The target is a CENP-V/GFA domain-containing protein from Pseudomonadota.

Target sequence: MNMYTGSCLCGGVAFEIDGELEPIQVCHCQQCRKAQGTALVTNIPVETTQLRWVRGEDLLKGYESTPGKQRVFCRECGSPVLSRLESLPGVVRIRAGLLNEALVTRPAFHFYVDSACNWWSIDDDLPQYPAGRS

Starting nanobody, numbered sequentially along the chain: QVQLVESGGGLVQVGGSLRLSCVVSGSISIKGYLGWYRQAPGKRREMVADIGSFGETIYAGSVKGRFTISRDNAKKTSYLQMNNVKPEDTGVYYCRLLWRRSYWGQGTQVTVSS

The predicted pose of the binder on its target:
Amino acid sequence: MNMYTGSCLCGGVAFEIDGELEPIQVCHCQQCRKAQGTALVTNIPVETTQLRWVRGEDLLKGYESTPGKQRVFCRECGSPVLSRLESLPGVVRIRAGLLNEALVTRPAFHFYVDSACNWWSIDDDLPQYPAGRS
Amino acid sequence: QVQLVESGGGLVQVGGSLRLSCVVSGSISIKGYLGWYRQAPGKRREMVADIGSFGETIYAGSVKGRFTISRDNAKKTSYLQMNNVKPEDTGVYYCRLLWRRSYWGQGTQVTVSS
């Protein structure tokens, strides 16, 4: 399968991703936990040339959580959609949970595990990194 | 059928430099994560460095500032530049590609001598 579809909760934002997906990143950082209200966030890095907005691009709103980092969500329903970094232009990190199809890709690693919450534990054998990538 | 072949290991003096290479062969996309791991005798295999498709890196604290990982996607090759090596860097160095599953090389020995 070379085409994936996704949407926010209300369906107002919809997108397609053309091509194979990178492995999933599992982030435990405090900003991710606060932005989504969860123990962790699963992200897929996607080149913007693979990504097409089917509808609702004008419903997207960004929040700059640290200098150079935008967290983008649907302004109508609040669904987190992606994040992006100024230091990595042309790439976005899509929230894996928005994808509609069954995925062939799988989690690759956990990072920011030094910031992990104390009420949910990692029980797979994937690599765990204390901090992020740079 | 995917194969990873490490090269460049050998004997190096304390404070010296060494460059390891890992060539990925087979009909596979070289998307995903290329890593270098090492194993000293009697110890668990540990991550040394990892680099994603878009160049983001992670280093073990013990090598940060001394080692540099890079990749050449056209050549399907990952590199580990080891500078200012220490005796504790001695071990077998393994290349890893993570793409839907882990693929591992056979390893190359690095020995740091005084």
């Amino acid at each position: 399968m070379n085409m994936y579809t996704g949407s926010c909760l209300c369906g107002g934002v919809a997108f397609e991703i053309d091509g194979e997906l990178e492995p999933i990143q599992v982030c435990h950082c405090q900003q991710c936990r606060k932005a989504q209200g969860t123990a962790l966030v699963t992200n897929i890095p996607v080149e913007t040339t693979q990504l097409r907005w089917v509808r609702g691009e004008d419903l997207l709103k960004g929040y700059e959580s640290t200098p150079g980092k935008q967290r983008v969500f649907c302004r109508e329903c609040g669904s987190p959609v992606l994040s992006r970094l100024e230091s990595l232009p042309g790439v976005v990190r899509i929230r894996a949970g928005l994808l509609n199809e069954a995925l062939v890709t799988r989690p690759a690693f956990h990072f920011y595990v030094d910031s992990a919450c104390n009420w949910w534990s990692i029980d797979d054998d994937l690599p765990q990194y204390p901090a992020g990538r740079s | 059928q995917v194969q990873l072949v490490e090269s460049g290991g050998g004997l190096v003096q304390v404070g010296g430099s060494l460059r390891l290479s890992c060539v990925v062969s087979g009909s596979i996309s070289i998307k995903g994560y290329l890593g270098w791991y090492r194993q000293a005798p009697g110890k668990r295999r540990e991550m040394v460095a990892d680099i994603g498709s878009f160049g983001e890196t992670i280093y073990a604290g013990s090598v940060k500032g001394r080692f540099t990982i890079s990749r050449d996607n056209a050549k399907k090759t990952s590199y580990l530049q080891m500078n200012n090596v220490k005796p504790e860097d001695t071990g077998v160095y393994y290349c890893r590609l993570l793409w839907r599953r882990s693929y591992w090389g056979q390893g190359t020995q690095v020995t740091v001598s005084s």

All structures and outcomes here were computed, and none has been confirmed by experiment.

The first trial was Asp50→Glu in the nanobody's CDR2, where the aspartate formed a salt bridge with the target's Arg133. Computed binding went down, and the variant could not be placed reliably on the target. Since the charge was unchanged, the longer side chain probably fit the space poorly.

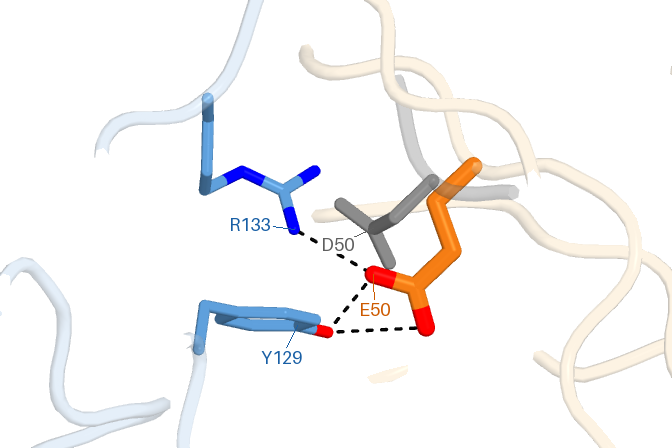
Asp50→Glu near Tyr129 and Arg133, with the old side chain in gray, the new one in orange and target residues in blue. Here and below, any dashes link polar atoms that lie close in one sampled model; only those that persist from model to model count as bonds in the text.

Thr57→Val changed a CDR2 residue whose backbone hydrogen-bonded to the backbone of the target's Ser134. The swap was predicted to be neutral and was not kept. Valine made the same bond, as might be expected of a contact that does not use the side chain.

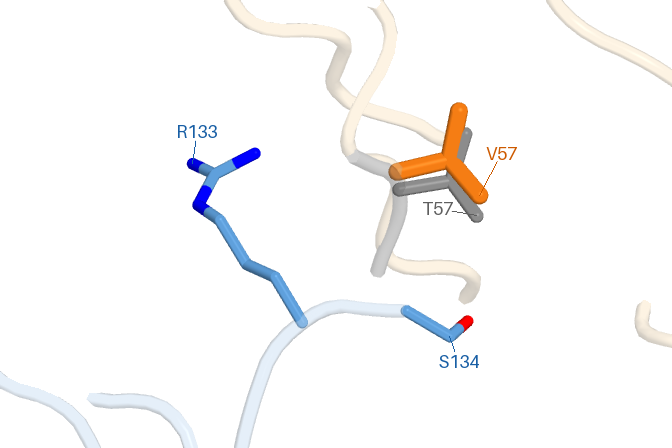
Thr57→Val beside the target's Arg133 and Ser134.

In CDR3, Leu98→Ser replaced a side chain resting against the target's Ala108. This was computed to be strongly unfavorable, leaving the binding mode uncertain. Small, polar serine likely offered too little surface to cover this nonpolar spot.

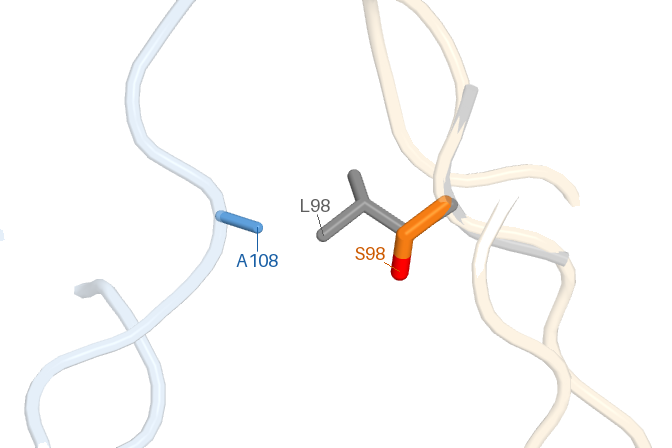
Leu98→Ser near the target's Ala108, with the variant laid onto the earlier design's pose.

Glu56→Asp shortened a CDR2 residue that lay against the target's Arg133 and hydrogen-bonded to it through the backbone. Computed binding went up, and this design became the baseline. Aspartate kept those contacts and added a salt bridge to the same arginine, apparently because the shorter chain positioned the negative charge better.

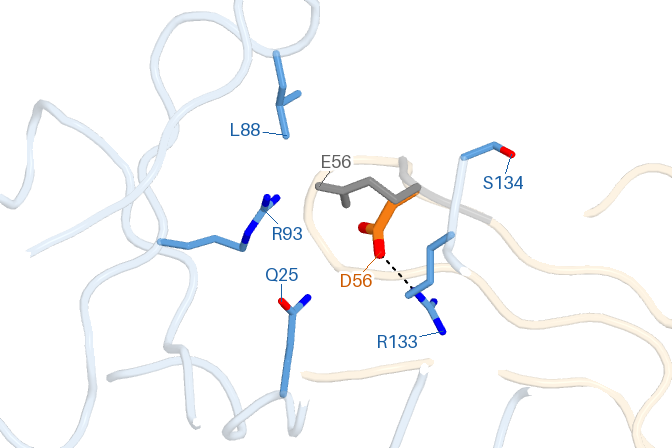
Glu56→Asp with the target's Gln25, Arg133 and Ser134.

Next came Tyr33→Phe in CDR1. The tyrosine nestled among the target's Pro23, Ala108, Phe109 and Arg133 and made a hydrogen bond to Gln25. The swap was predicted to be highly deleterious, and no trustworthy pose emerged. Phenylalanine lacks only the hydroxyl, which suggests that the bond to Gln25 mattered.

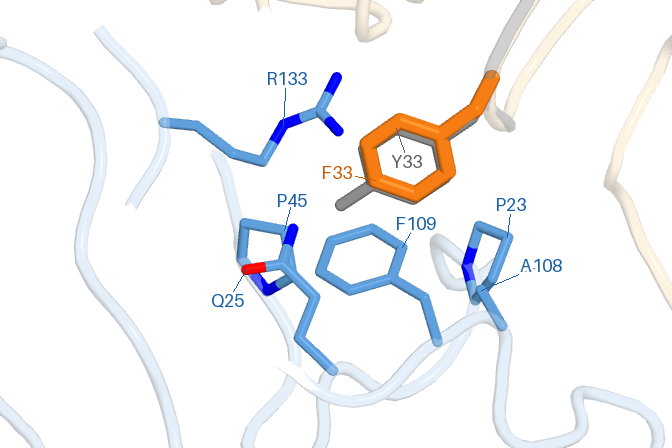
Tyr33→Phe among the target's Pro23, Gln25, Ala108, Phe109 and Arg133.

Gly32→Gln added a side chain where the CDR1 backbone hydrogen-bonded to the target's Glu22. Computed binding fell sharply. Glutamine only grazed Glu22 and Pro23, the backbone bond disappeared, and the binder's neighboring Lys31 lost a salt bridge to Glu22. The loop may need glycine's small size or flexibility to approach this closely.

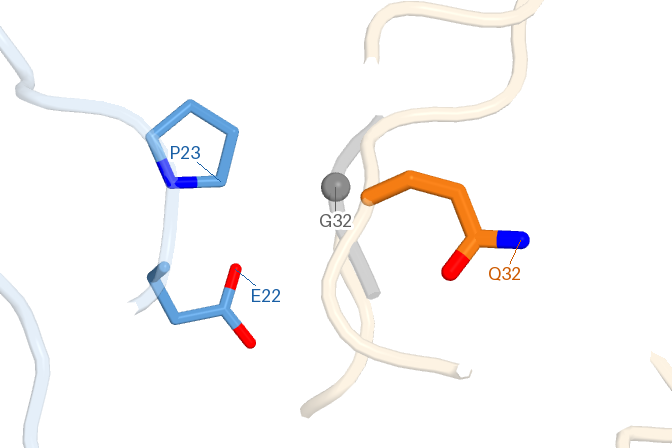
Gly32→Gln next to the target's Glu22 and Pro23.

Tyr33→Glu put an acid in place of the ring that contacted the target's Pro23, Ala108, Phe109 and Arg133 and bonded to Gln25. It was computed to be very unfavorable, with no dependable placement of the binder. Any attraction to Arg133 presumably could not repay losing the ring and bringing a charge into largely nonpolar surroundings.

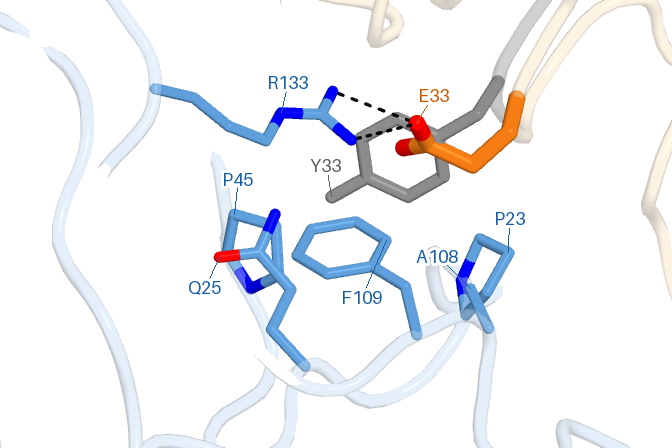
Tyr33→Glu with the target's Pro23, Gln25, Phe109 and Arg133.

Phe54→Ile altered a CDR2 residue that spread across the target's Glu22, Pro45, Glu47 and Val91. Computed binding dropped steeply. Isoleucine reached only Val91, so being hydrophobic seemed insufficient here without the breadth of an aromatic ring.

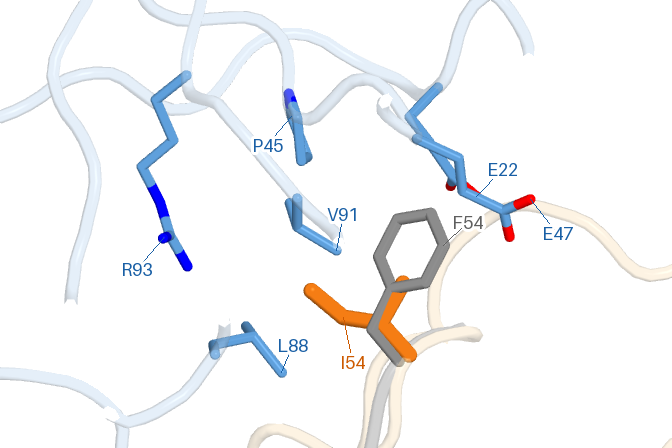
Phe54→Ile facing the target's Glu22, Pro45, Glu47 and Val91.

Arg100→Pro removed a long CDR3 side chain that leaned on the target's Val104. The swap was predicted to be deleterious. Proline held no consistent contact with the target, probably because it lacked arginine's reach.

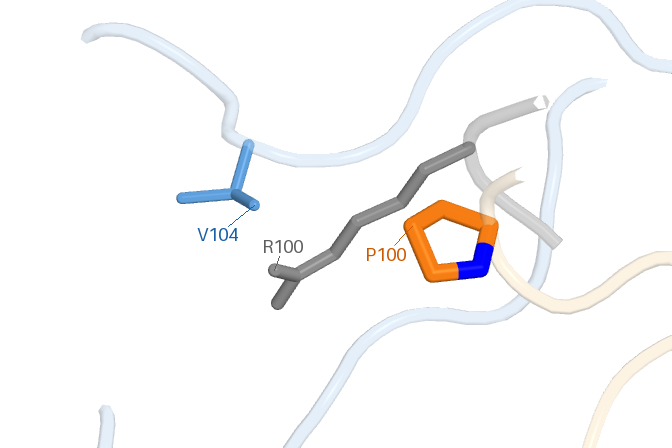
Arg100→Pro near the target's Val104.

Leu98→Tyr enlarged a CDR3 residue that, in the current baseline, only brushed the target's Pro23 and Ala108. The change was computed to be favorable and joined Asp56 in a new baseline. Tyrosine settled against Pro23, Pro107 and Ala108 and hydrogen-bonded to the backbone of Pro107. Prolines pair well with aromatic rings, and together with the serine result, this suggested a space that rewards being filled.

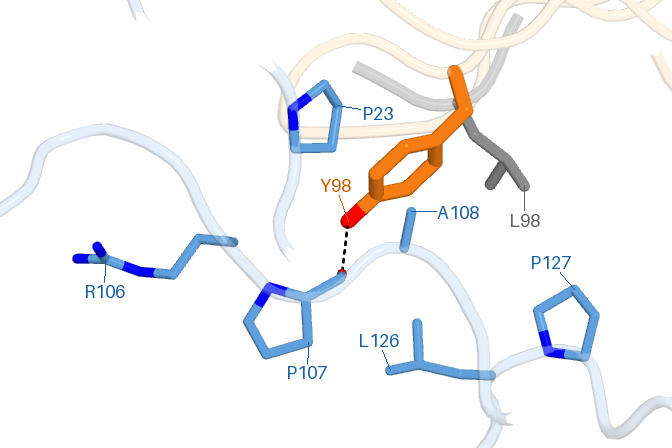
Leu98→Tyr among the target's Pro23, Pro107 and Ala108.

Arg100→Pro was then tried with Tyr98 present, the arginine still resting on the target's Val104. This time it was predicted to be neutral, and the baseline stayed as it was. Proline skimmed the target's Val104, Thr105 and Arg106. These faint contacts may have offset the loss, though they do not clearly explain the difference from the earlier trial.

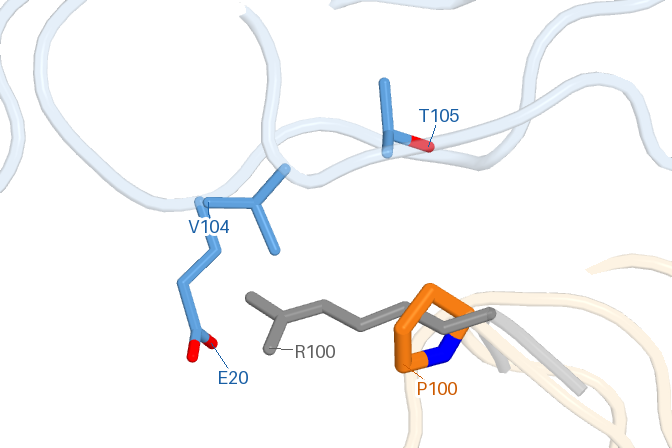
Arg100→Pro with the target's Glu20, Val104 and Thr105.

Asp56→Tyr exchanged the CDR2 acid that lay along the target's Arg133, holding it by a salt bridge and a backbone hydrogen bond. Computed binding went far down, and the complex could not be modelled with confidence. Tyrosine removed the charge and likely added more bulk than the site could take.

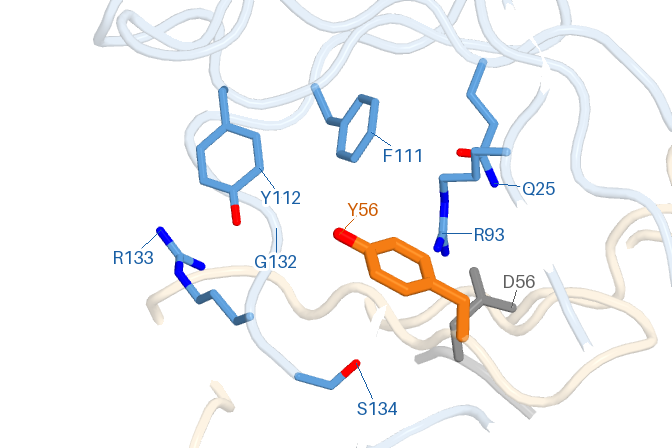
Asp56→Tyr near the target's Gln25, Arg93, Phe111 and Arg133.

With Tyr33→Trp, a larger ring replaced the tyrosine that bonded to the target's Gln25 amid Pro23, Ala108, Phe109 and Arg133. The prediction was strongly deleterious, and the pose was unresolved. Tryptophan may have been too wide, and it could not offer a hydrogen-bonding group in the same place.

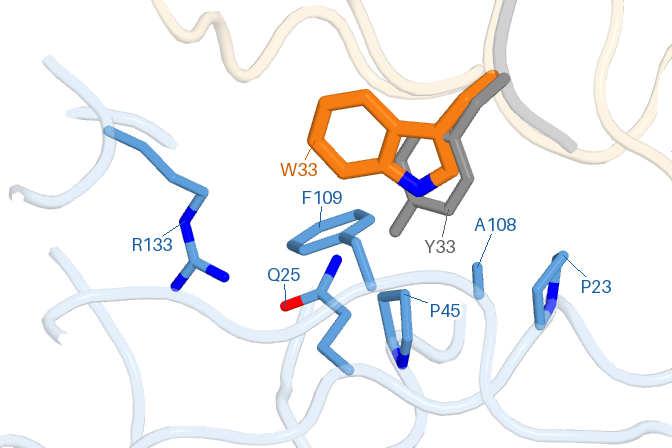
Tyr33→Trp among the target's Pro23, Gln25, Ala108 and Phe109.

Asp56→Ser put a small, uncharged residue in place of the salt-bridge partner of the target's Arg133. This was computed to be unfavorable. Serine stayed against the arginine and kept the backbone bond, but an ordinary hydrogen bond replaced the salt bridge. In CDR1, Ser29 and Lys31 also lost contact with the target's Glu20, and Lys31 lost its salt bridge to Glu22. Position 56 appeared to need both a short side chain and a negative charge.

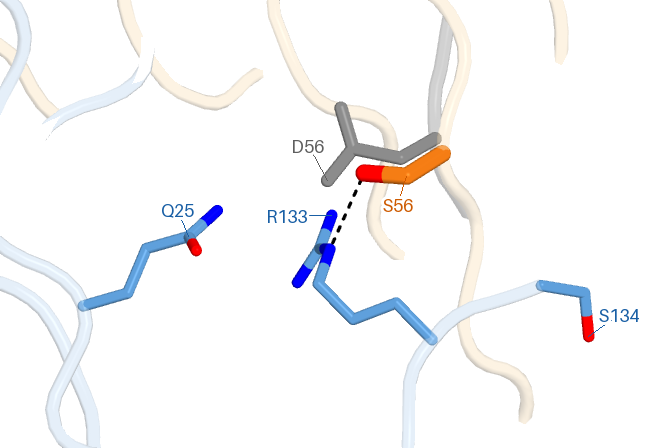
Asp56→Ser beside the target's Gln25, Arg133 and Ser134.

Ile58→Val trimmed a CDR2 side chain that sat against the target's Tyr129 and Arg133. The swap was predicted to be beneficial and entered the baseline alongside Asp56 and Tyr98. Valine touched the same residues, while the binder's Phe54 lost contact with the target's Leu88. The contacts do not account for the gain.

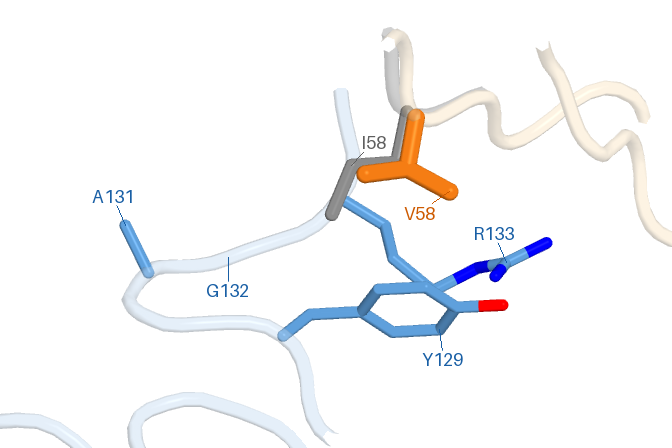
Ile58→Val against the target's Tyr129 and Arg133.

On this baseline, Tyr33→Phe again removed the hydroxyl from the ring that bonded to the target's Gln25 and touched Pro23, Ala108, Phe109 and Arg133. Computed binding went down, though less severely than before. Phenylalanine remained in contact with all these residues but made no hydrogen bond, strengthening the inference that the hydroxyl contributed something the ring alone could not.

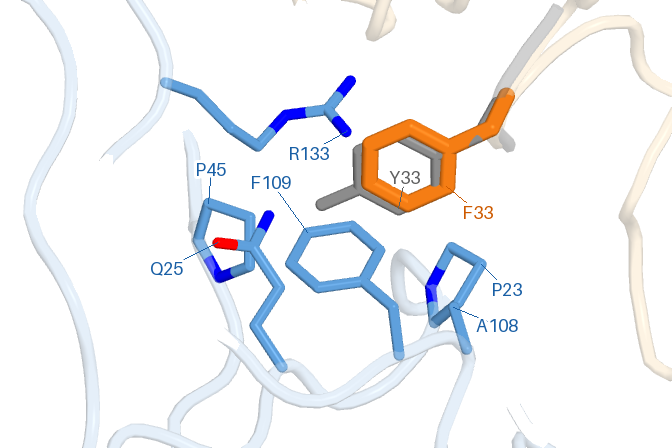
Tyr33→Phe with the target's Pro23, Gln25, Ala108, Phe109 and Arg133.

Arg100→Pro was also applied to the Val58 baseline, where arginine still met the target's Val104. It was computed to be unfavorable. Proline made only glancing contact with the target's Arg106, although the binder's Phe54 regained its contact with Leu88. Losing the hold on Val104 seemed to carry a cost that depended on the rest of the design.

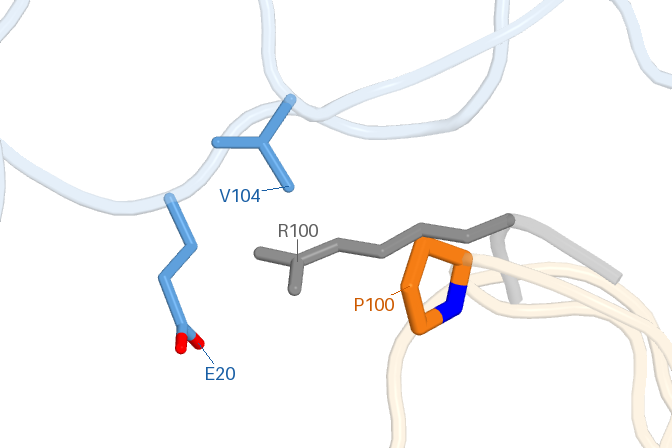
Arg100→Pro near the target's Glu20 and Val104.

Tyr33→Arg introduced a flexible, positive side chain where the ring had joined the target's Pro23, Gln25, Ala108, Phe109 and Arg133. Computed binding dropped heavily, and no credible pose was found. As with glutamate, a charge was probably a poor substitute for the ring, and repulsion from Arg133 may have added to the penalty.

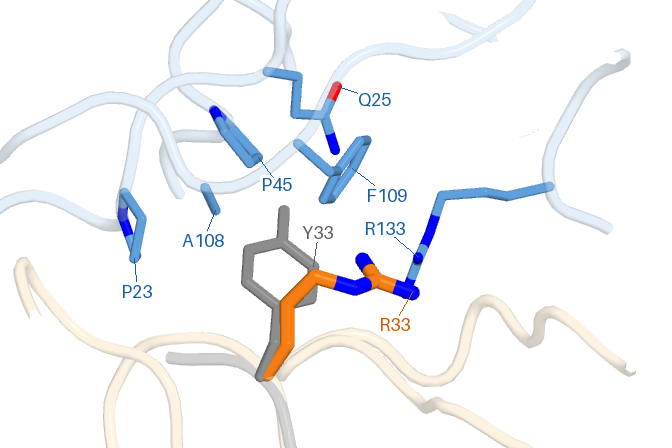
Tyr33→Arg near the target's Gln25, Phe109 and Arg133, with the variant laid onto the earlier design's pose.

The best design overall carried Glu56→Asp + Ile58→Val + Leu98→Tyr. Its predicted binding was far better than that of the starting nanobody, and its interface was modelled with confidence.

Final sequence: QVQLVESGGGLVQVGGSLRLSCVVSGSISIKGYLGWYRQAPGKRREMVADIGSFGDTVYAGSVKGRFTISRDNAKKTSYLQMNNVKPEDTGVYYCRLYWRRSYWGQGTQVTVSS

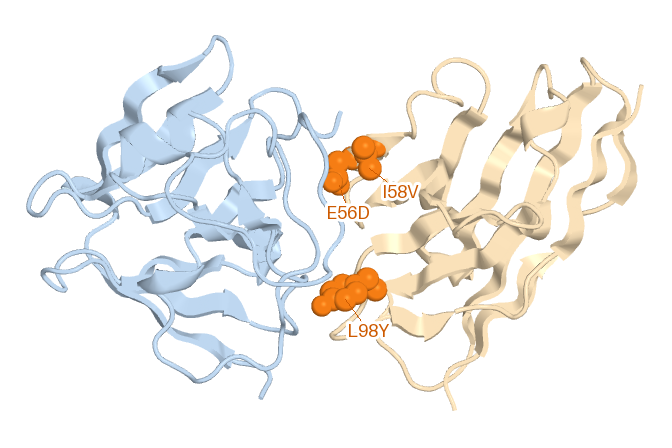
The final complex, with the target in pale blue, the binder in pale orange and side chains that differ from the start as orange spheres.

For this target, the predictions favored aromatic rings over its nonpolar patches. Binder Tyr33 and Tyr98 each paired ring contacts around the target's Pro23 and Ala108 with a hydrogen bond, to Gln25 and the Pro107 backbone respectively, while Phe54 covered Pro45 and Val91. The target's Arg133 was best met by short acids at binder positions 50 and 56, with valine preferred to isoleucine at 58. Gly32 appeared to keep CDR1 close to the target's Glu22, Arg100 supplied the reach to Val104, and position 57, bound through its backbone, accepted threonine or valine.

The predictions argued against replacing Tyr33, adding bulk at 32, lengthening the acids at 50 and 56, or removing the charge at 56. They also disfavored shrinking the side chain at 54 or 98, and proline at 100 was neutral at best.